# Designing a minibinder for a RelE/ParE family protein

The target is a plasmid stabilization system protein of the RelE/ParE family, from Pasteurellaceae. The site includes a helix with exposed hydrophobic side chains, bordered by loops and strands.

Target sequence: MANVILSKLATDNINEILANVYEFTGFISTPEKLLAEFEKTFRLIAFMPDAIGRLREDGEREAFCRNYRIIYRVVEETVYIKTVVHSRRLYPQPSFSP

Starting binder, 80 residues: EYTIPAPRYKKSSPEEAARKVREFFPDAVLSARVRDGVVHVDIDENNITPEELDNLLGLIRGFQGNGFRVVVRRFRRKSQ

A model of the two together, with the target as the first chain:
Amino acid sequence: MANVILSKLATDNINEILANVYEFTGFISTPEKLLAEFEKTFRLIAFMPDAIGRLREDGEREAFCRNYRIIYRVVEETVYIKTVVHSRRLYPQPSFSP
Amino acid sequence: EYTIPAPRYKKSSPEEAARKVREFFPDAVLSARVRDGVVHVDIDENNITPEELDNLLGLIRGFQGNGFRVVVRRFRRKSQ
């Protein structure tokens, strides 16, 4: 199981995302659940760093947490989370649309 | 010469693999069980985004690399 290190940029990205979700919904439970999902995704990546996600053309890897893309690099036994950005993959919509 | 394996990391057992897929994907995994050393995973595709499904399938492929079999069934409601 790999170690996980979040860059300052990734940490700031997540905090901004959580703040925006709180502002949009007005419910503290929503950003709390999203943070838990990010933490679970990071544990998943650390559990099998070379199996989770996809290789990008630049040699970094990407994986998803809900509608957010996590960009990371695996060096030996450490996962470096570089950035977290909104995914643009929303189409086509499934039969549900939260 | 004795072959003493250096502890590199612990591979998951089939039972741990079943627990991990349920832990990481509690909404999408309808069941995950071990029978005769084989992990059986039932996935509800209506409870997972395509991007998150990629993560789940990646995890399953990773477990298949551990030397035990994983059998996957994927369920999807008709969307018309």
């Amino acid at each position: 199981m790999a170690n996980v290190i979040l860059s300052k940029l990734a940490t700031d990205n997540i905090n901004e995302i959580l703040a925006n979700v709180y502002e949009f919904t007005g419910f503290i439970s929503t950003p709390e659940k999203l943070l838990a999902e990010f933490e679970k995704t990071f544990r998943l990546i650390a559990f099998m760093p070379d199996a989770i996600g996809r290789l990008r053309e630049d040699g970094e890897r990407e994986a998803f947490c809900r509608n957010y893309r996590i960009i990371y690099r695996v060096v030996e036994e450490t996962v470096y989370i570089k950035t977290v950005v909104h995914s643009r993959r929303l189409y086509p919509q499934p039969s549900f649309s939260p | 010469e004795y072959t003493i394996p250096a502890p590199r990391y612990k591979k998951s057992s089939p039972e741990e693999a079943a627990r991990k897929v349920r832990e990481f994907f509690p909404d999408a995994v309808l069941s995950a069980r071990v029978r005769d050393g084989v992990v059986h995973v039932d996935i509800d595709e209506n409870n997972i985004t395509p991007e998150e499904l990629d993560n789940l399938l990646g995890l399953i492929r990773g477990f298949q690399g551990n030397g035990f079999r994983v059998v996957v069934r994927r369920f999807r409601r008709k969307s018309q």

At the start, binder residues K20, F24, F25, L59 and F63 cover the patch around target L44, F47 and M48. Binder helix 2 also reaches target R54, F64 and R66. All structures and outcomes here come from computational prediction, not measurement.

## Trial 1: T to I at position 3

Does binding get worse or better with T to I at position 3? Better, the prediction says.

In binder strand 1, T3 has no steady target contact, whereas I3 rests against target N3. The pose shifts, and binder Y2, I4 and A6 form backbone hydrogen bonds with target L6, V4 and A2, respectively. Isoleucine favors extended strands, which may encourage this pairing. The replacement is carried forward.

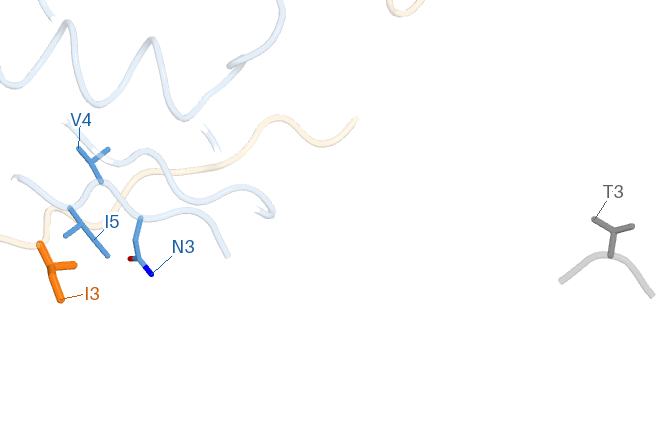
T to I at position 3, with the old binder laid onto the new pose, the old side chain gray, the new one orange, and target N3, V4 and I5 blue. Throughout, dashed lines are the polar contacts of just the one model drawn; the description keeps to bonds found in a majority of the models.

## Trial 2: R to K at position 8

Does R to K at position 8 gain or lose affinity? It loses predicted affinity.

R8, in a binder loop, lies against target A2 and P49. Lysine keeps the charge but finds no steady partner. Nearby contacts also disappear, including the backbone bond from binder A6 to target A2, so charge alone seems insufficient here. R8 stays.

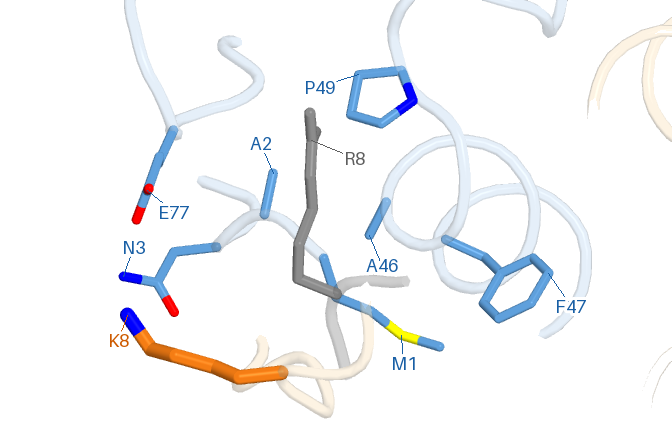
R to K at position 8, near target A2, P49 and E77.

## Trial 3: G to V at position 58

Is G to V at position 58 beneficial, detrimental or neutral? It is predicted to be strongly detrimental.

G58, in binder helix 2, only grazes target A51 and I52. With valine, the binder cannot be placed reliably, so there are no new contacts to interpret. A branched side chain may crowd this close approach. G58 stays.

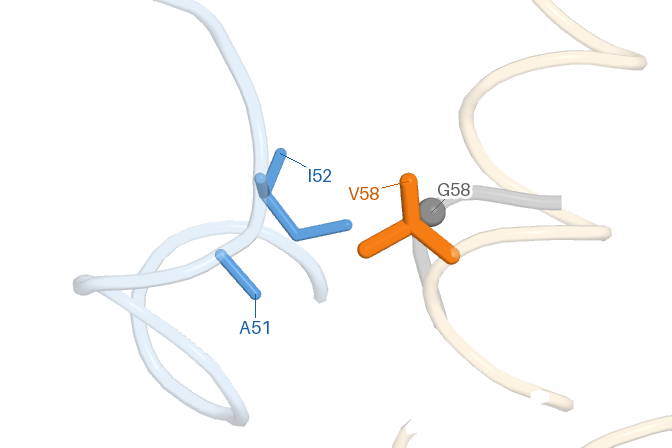
G to V at position 58, beside target A51 and I52.

## Trial 4: E to A at position 51

In what direction, if any, does E to A at position 51 move binding? Upward, as modelled.

Both residues sit against target F64 and R66 from binder helix 2, so the contacts do not explain the gain. Alanine may stabilize the helix or avoid the cost of partly burying a charge. A51 joins the running best.

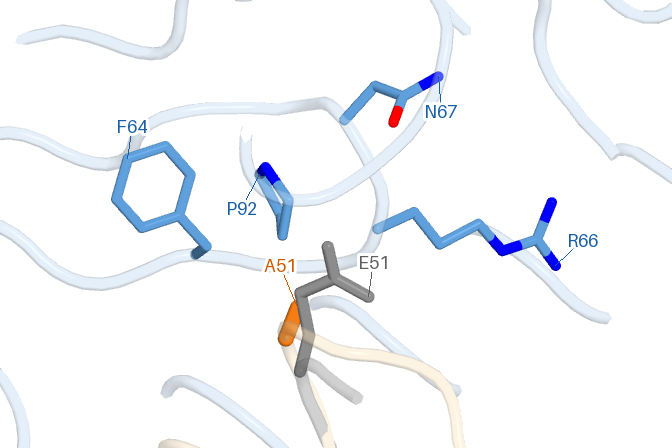
E to A at position 51, beside target F64 and R66.

## Trial 5: N to M at position 55

What is the outcome of N to M at position 55? Predicted binding is impaired.

N55, in binder helix 2, touches target L44 and hydrogen-bonds to the backbone of target F64. Methionine instead meets target I52 and A63, and binder F24 loses its backbone bond to target K40. The new nonpolar packing apparently fails to repay the lost hydrogen bonds. N55 stays.

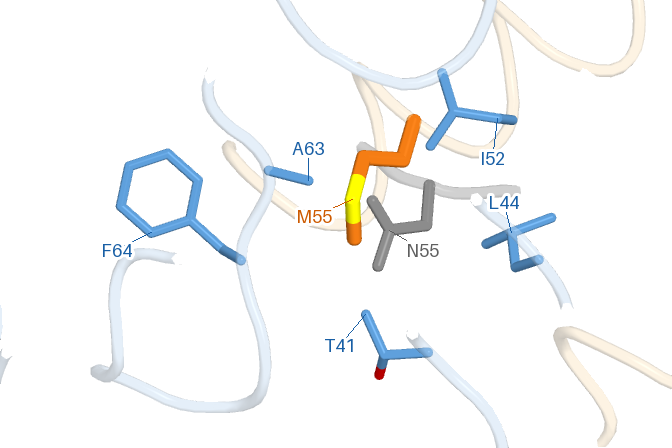
N to M at position 55, among target L44, I52, A63 and F64.

## Trial 6: P to K at position 5 and Y to F at position 9

Is binding worse or better with P to K at position 5 and Y to F at position 9? It is expected to be better.

In binder strand 1, P5 only brushes the target, while K5 contacts and hydrogen-bonds to target N3. In the binder loop, F9 preserves tyrosine's backbone bond to target F47 and its packing against target F47 and M48. Binder P7 also gains contact with target M1.

Removing proline may help the strand, but neither replacement can be credited alone. Both are carried forward.

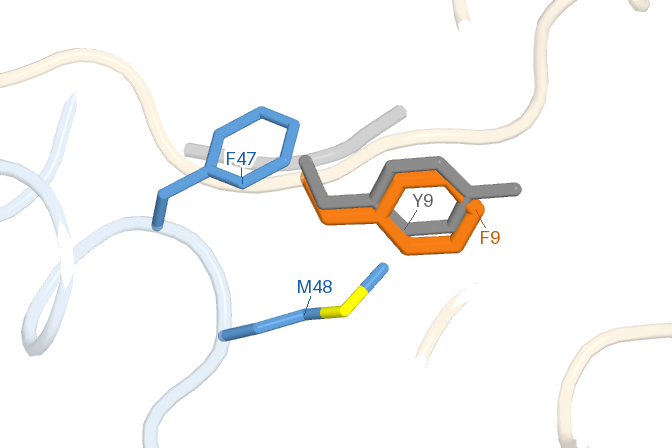
Y to F at position 9, beside target F47 and M48.

## Trial 7: I to V at position 3

Is affinity gained or lost with I to V at position 3? Neither; computed affinity is about the same.

Valine contacts target N3 just as isoleucine does. Both are nonpolar, beta-branched strand formers, and that character may matter more than the extra carbon. The running best keeps I3.

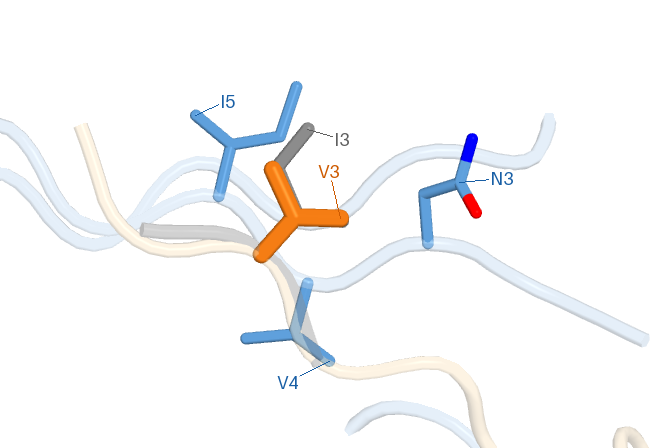
I to V at position 3, alongside target N3, V4 and I5.

## Trial 8: F to Q at position 63

Is F to Q at position 63 helpful, harmful or neutral? Very harmful, according to the prediction.

F63, in binder helix 2, presses against target F47 and M48. Glutamine retains only M48, although binder I4 picks up contact with target V4. A polar amide probably suits this hydrophobic patch poorly. F63 stays.

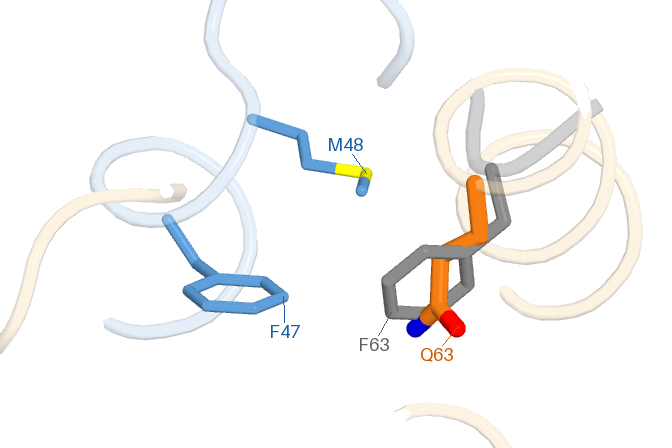
F to Q at position 63, beside target F47 and M48.

## Trial 9: R to N at position 8

Which way, if any, does R to N at position 8 move binding? Predicted binding stays roughly put.

In the running best, R8 touches target A2 and forms a salt bridge with target E77. Asparagine instead hydrogen-bonds to the backbone of target M1, while binder D54 gains a hydrogen bond to target Y91. These gains may offset the loss, whereas lysine in trial 2 finds no substitute contact. R8 is retained.

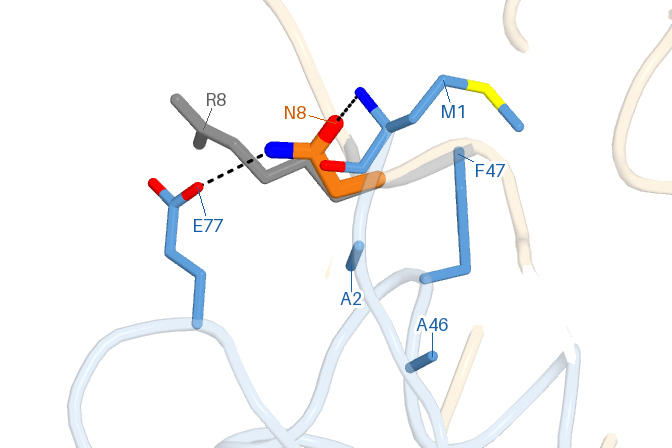
R to N at position 8, near target M1, A2 and E77.

## Trial 10: F to N at position 63

How does binding fare with F to N at position 63? Modelled binding is severely impaired.

Asparagine gives up the ring's contact with target F47 and scarcely reaches target M48. Binder F25 also loses target L44, though binder R61 gains a hydrogen bond to the backbone of target A51. As with glutamine, polarity seems unwelcome here. F63 stays.

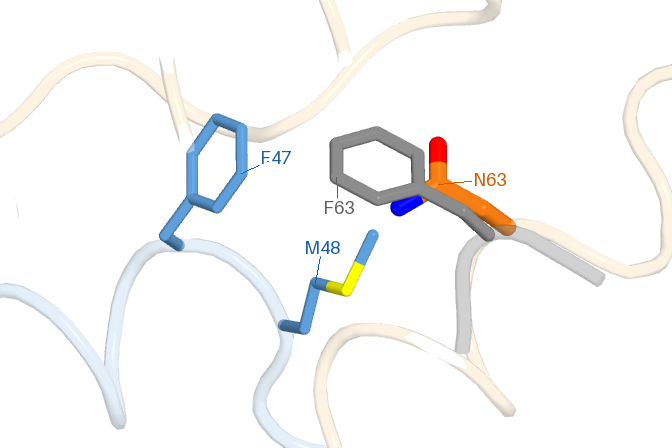
F to N at position 63, beside target F47 and M48.

## Trial 11: A to K at position 51

Does A to K at position 51 make binding worse or better? Worse, by prediction.

Alanine touches target F64 and R66, but lysine keeps only F64. Its positive charge may be repelled by that arginine. Since glutamate also trails alanine, a small, uncharged residue appears to fit best. A51 stays in the binder.

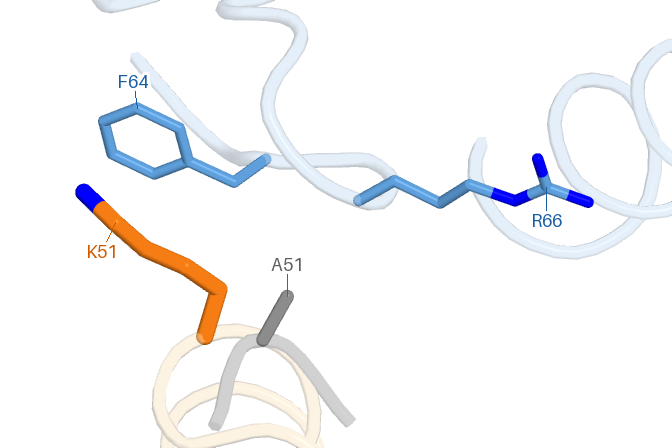
A to K at position 51, beside target F64 and R66.

## Trial 12: I to V at position 4 and G to S at position 58

Does the binder gain or lose affinity with I to V at position 4 and G to S at position 58? Predicted affinity is essentially unchanged.

In binder strand 1, valine keeps the backbone bond to target V4 but loses contact with target F42. In helix 2, serine settles against target I52, which glycine hardly reaches. The effects may be small or may cancel. Serine perhaps fits at position 58 where the bulkier valine does not. Neither replacement is kept.

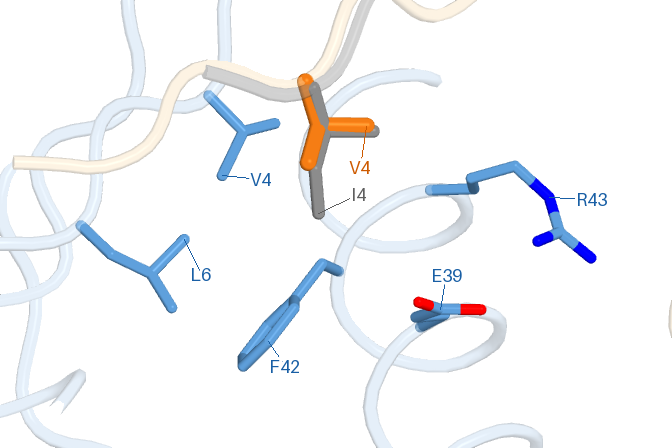
I to V at position 4, near target V4, L6 and F42.

## Trial 13: F to W at position 24

Is F to W at position 24 beneficial, detrimental or neutral? Neutral, as computed.

From binder helix 1, both rings contact target R43, L44 and F47, and the backbone bond to target K40 persists. Tryptophan adds packing against K40, while binder P7 loses target M1. There seems to be room for a larger ring, without net benefit. F24 stays.

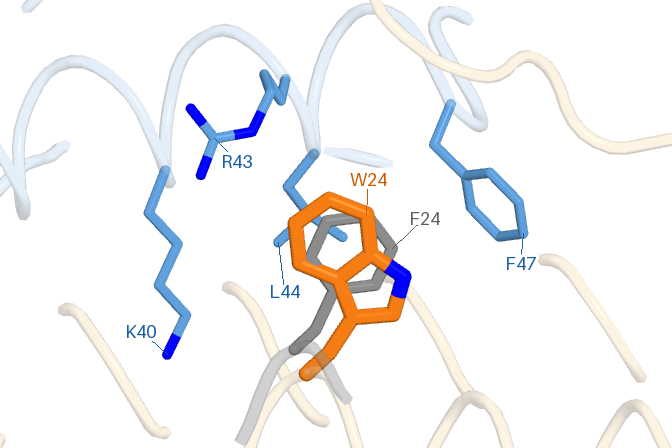
F to W at position 24, near target K40, R43, L44 and F47.

## Trial 14: F to I at position 63

In what direction, if any, does F to I at position 63 shift binding? Expected binding stays about level.

Isoleucine loses target F47 and only skims target M48. Asparagine does the same yet fares far worse, so these contacts do not explain the difference. Hydrophobic character may matter more than the ring itself. The running best keeps F63.

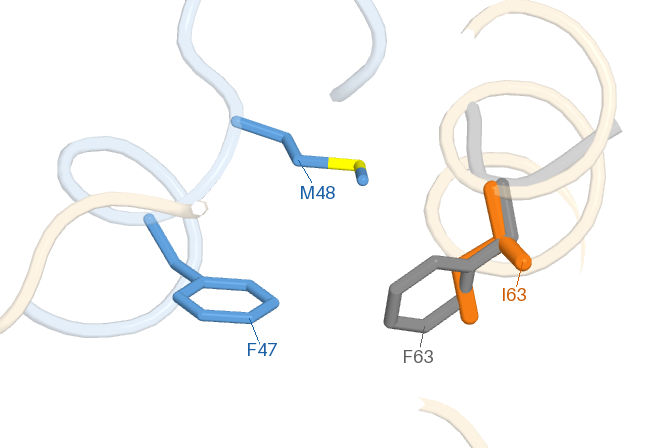
F to I at position 63, beside target F47 and M48.

## Trial 15: L to F at position 59

What does L to F at position 59 do to binding? It greatly impairs predicted binding.

L59, in binder helix 2, nestles against target L44 and F47. Phenylalanine keeps both and adds target M48 and I52, so the contacts alone would mislead. The larger, rigid ring may strain an already snug interface. L59 stays.

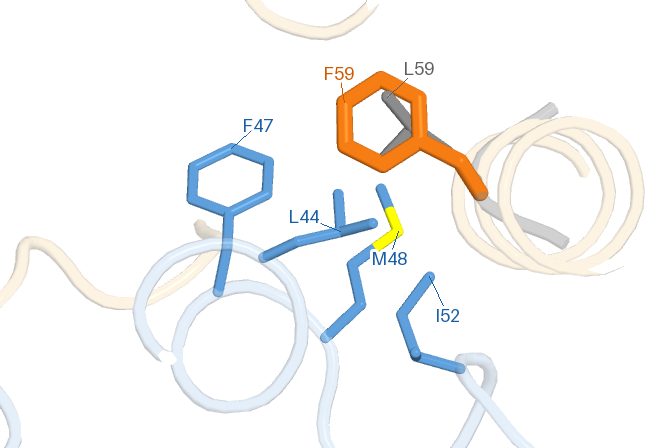
L to F at position 59, among target L44, F47, M48 and I52.

## Trial 16: Y to R at position 2

Does binding get worse or better with Y to R at position 2? Neither, the prediction suggests.

In binder strand 1, arginine trades tyrosine's packing against target L6 for a salt bridge with target E39. The backbone bond to L6 survives and may matter more than either side chain. Y2 is retained.

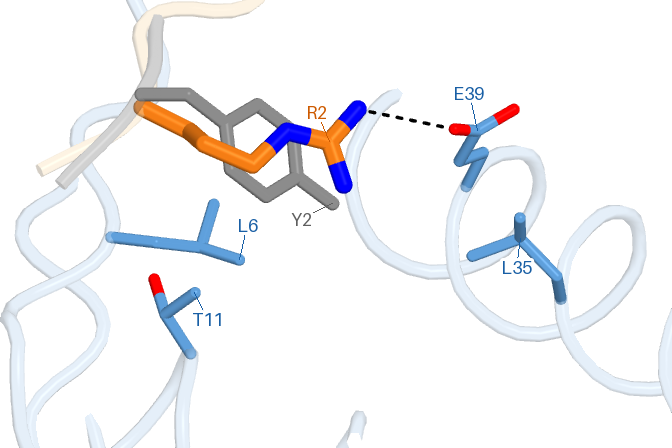
Y to R at position 2, near target L6 and E39.

## Trial 17: F to W at position 9 and N to I at position 55

Is affinity gained or lost with F to W at position 9 and N to I at position 55? Modelled affinity falls.

Tryptophan preserves the binder loop's contacts with target F47 and M48. Isoleucine keeps target L44 and adds I52, but loses the hydrogen bond to the backbone of target F64. Binder F24 also loses target R43, and binder L59 loses target L44. The missing bond echoes trial 5, though either replacement could contribute. Neither is kept.

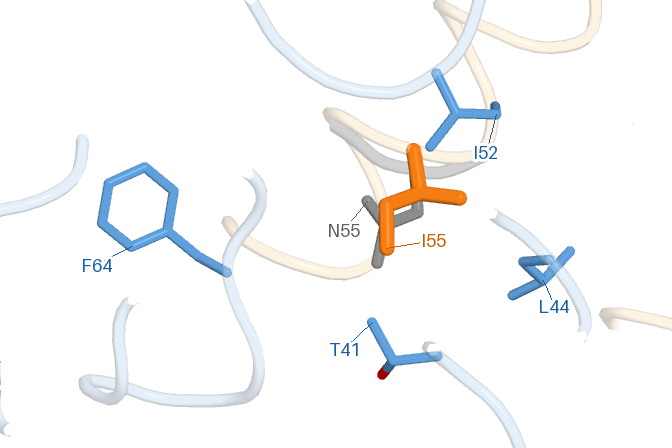
N to I at position 55, among target L44, I52 and F64.

## Trial 18: P to I at position 7

Is P to I at position 7 beneficial, detrimental or neutral? It is predicted to be highly detrimental.

P7, just beyond binder strand 1, rests against target M1, whereas isoleucine makes no lasting contact. The pose shifts: binder Y2 and I4 lose their packing against target L6 and F42, and binder A6 loses its backbone bond to target A2. Proline's rigidity probably helps position the strand. P7 stays.

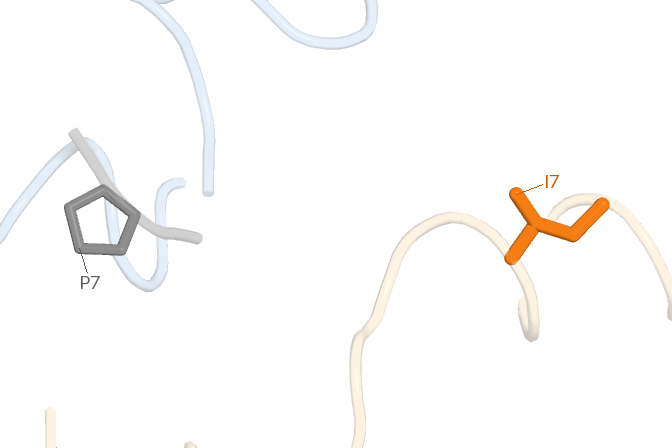
P to I at position 7, with the old binder laid onto the new pose.

## The overall best design

The overall best comes from trial 6 and carries T to I at position 3, P to K at position 5, Y to F at position 9 and E to A at position 51. It is predicted to bind far better than the start, with a confidently modelled interface.

Final sequence: EYIIKAPRFKKSSPEEAARKVREFFPDAVLSARVRDGVVHVDIDENNITPAELDNLLGLIRGFQGNGFRVVVRRFRRKSQ

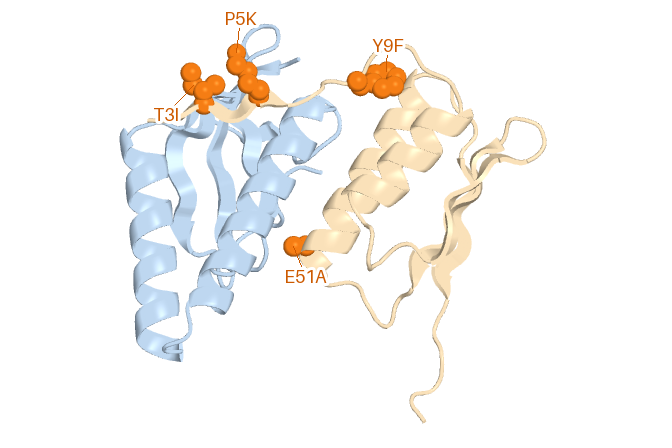
The whole final complex, with the target pale blue, the binder pale orange and side chains that differ from the start as orange spheres.

## What this target wants from a binder

The predictions favor a binder strand whose positions 2, 4 and 6 pair through the backbone with target L6, V4 and A2. Isoleucine or valine suits position 3, proline suits position 7, and position 2 accepts tyrosine or arginine. Binder K5 and F9 are favored as a pair. At position 8, arginine and asparagine perform similarly.

Over target L44, F47 and M48, the predictions favor well-fitted hydrophobic side chains: an aromatic ring at binder position 24, leucine at 59, and phenylalanine or isoleucine at 63. Along helix 2, they favor alanine at 51, asparagine at 55 to bond with the backbone of target F64, and a very small residue at 58. Binder D54 forms a salt bridge with target R54, though its importance is untested.

The predictions argue most strongly against isoleucine at binder position 7, valine at 58, phenylalanine at 59 and polar amides at 63. They also disfavor lysine at 8, long charged side chains at 51, and trading the hydrogen bond at 55 for nonpolar packing.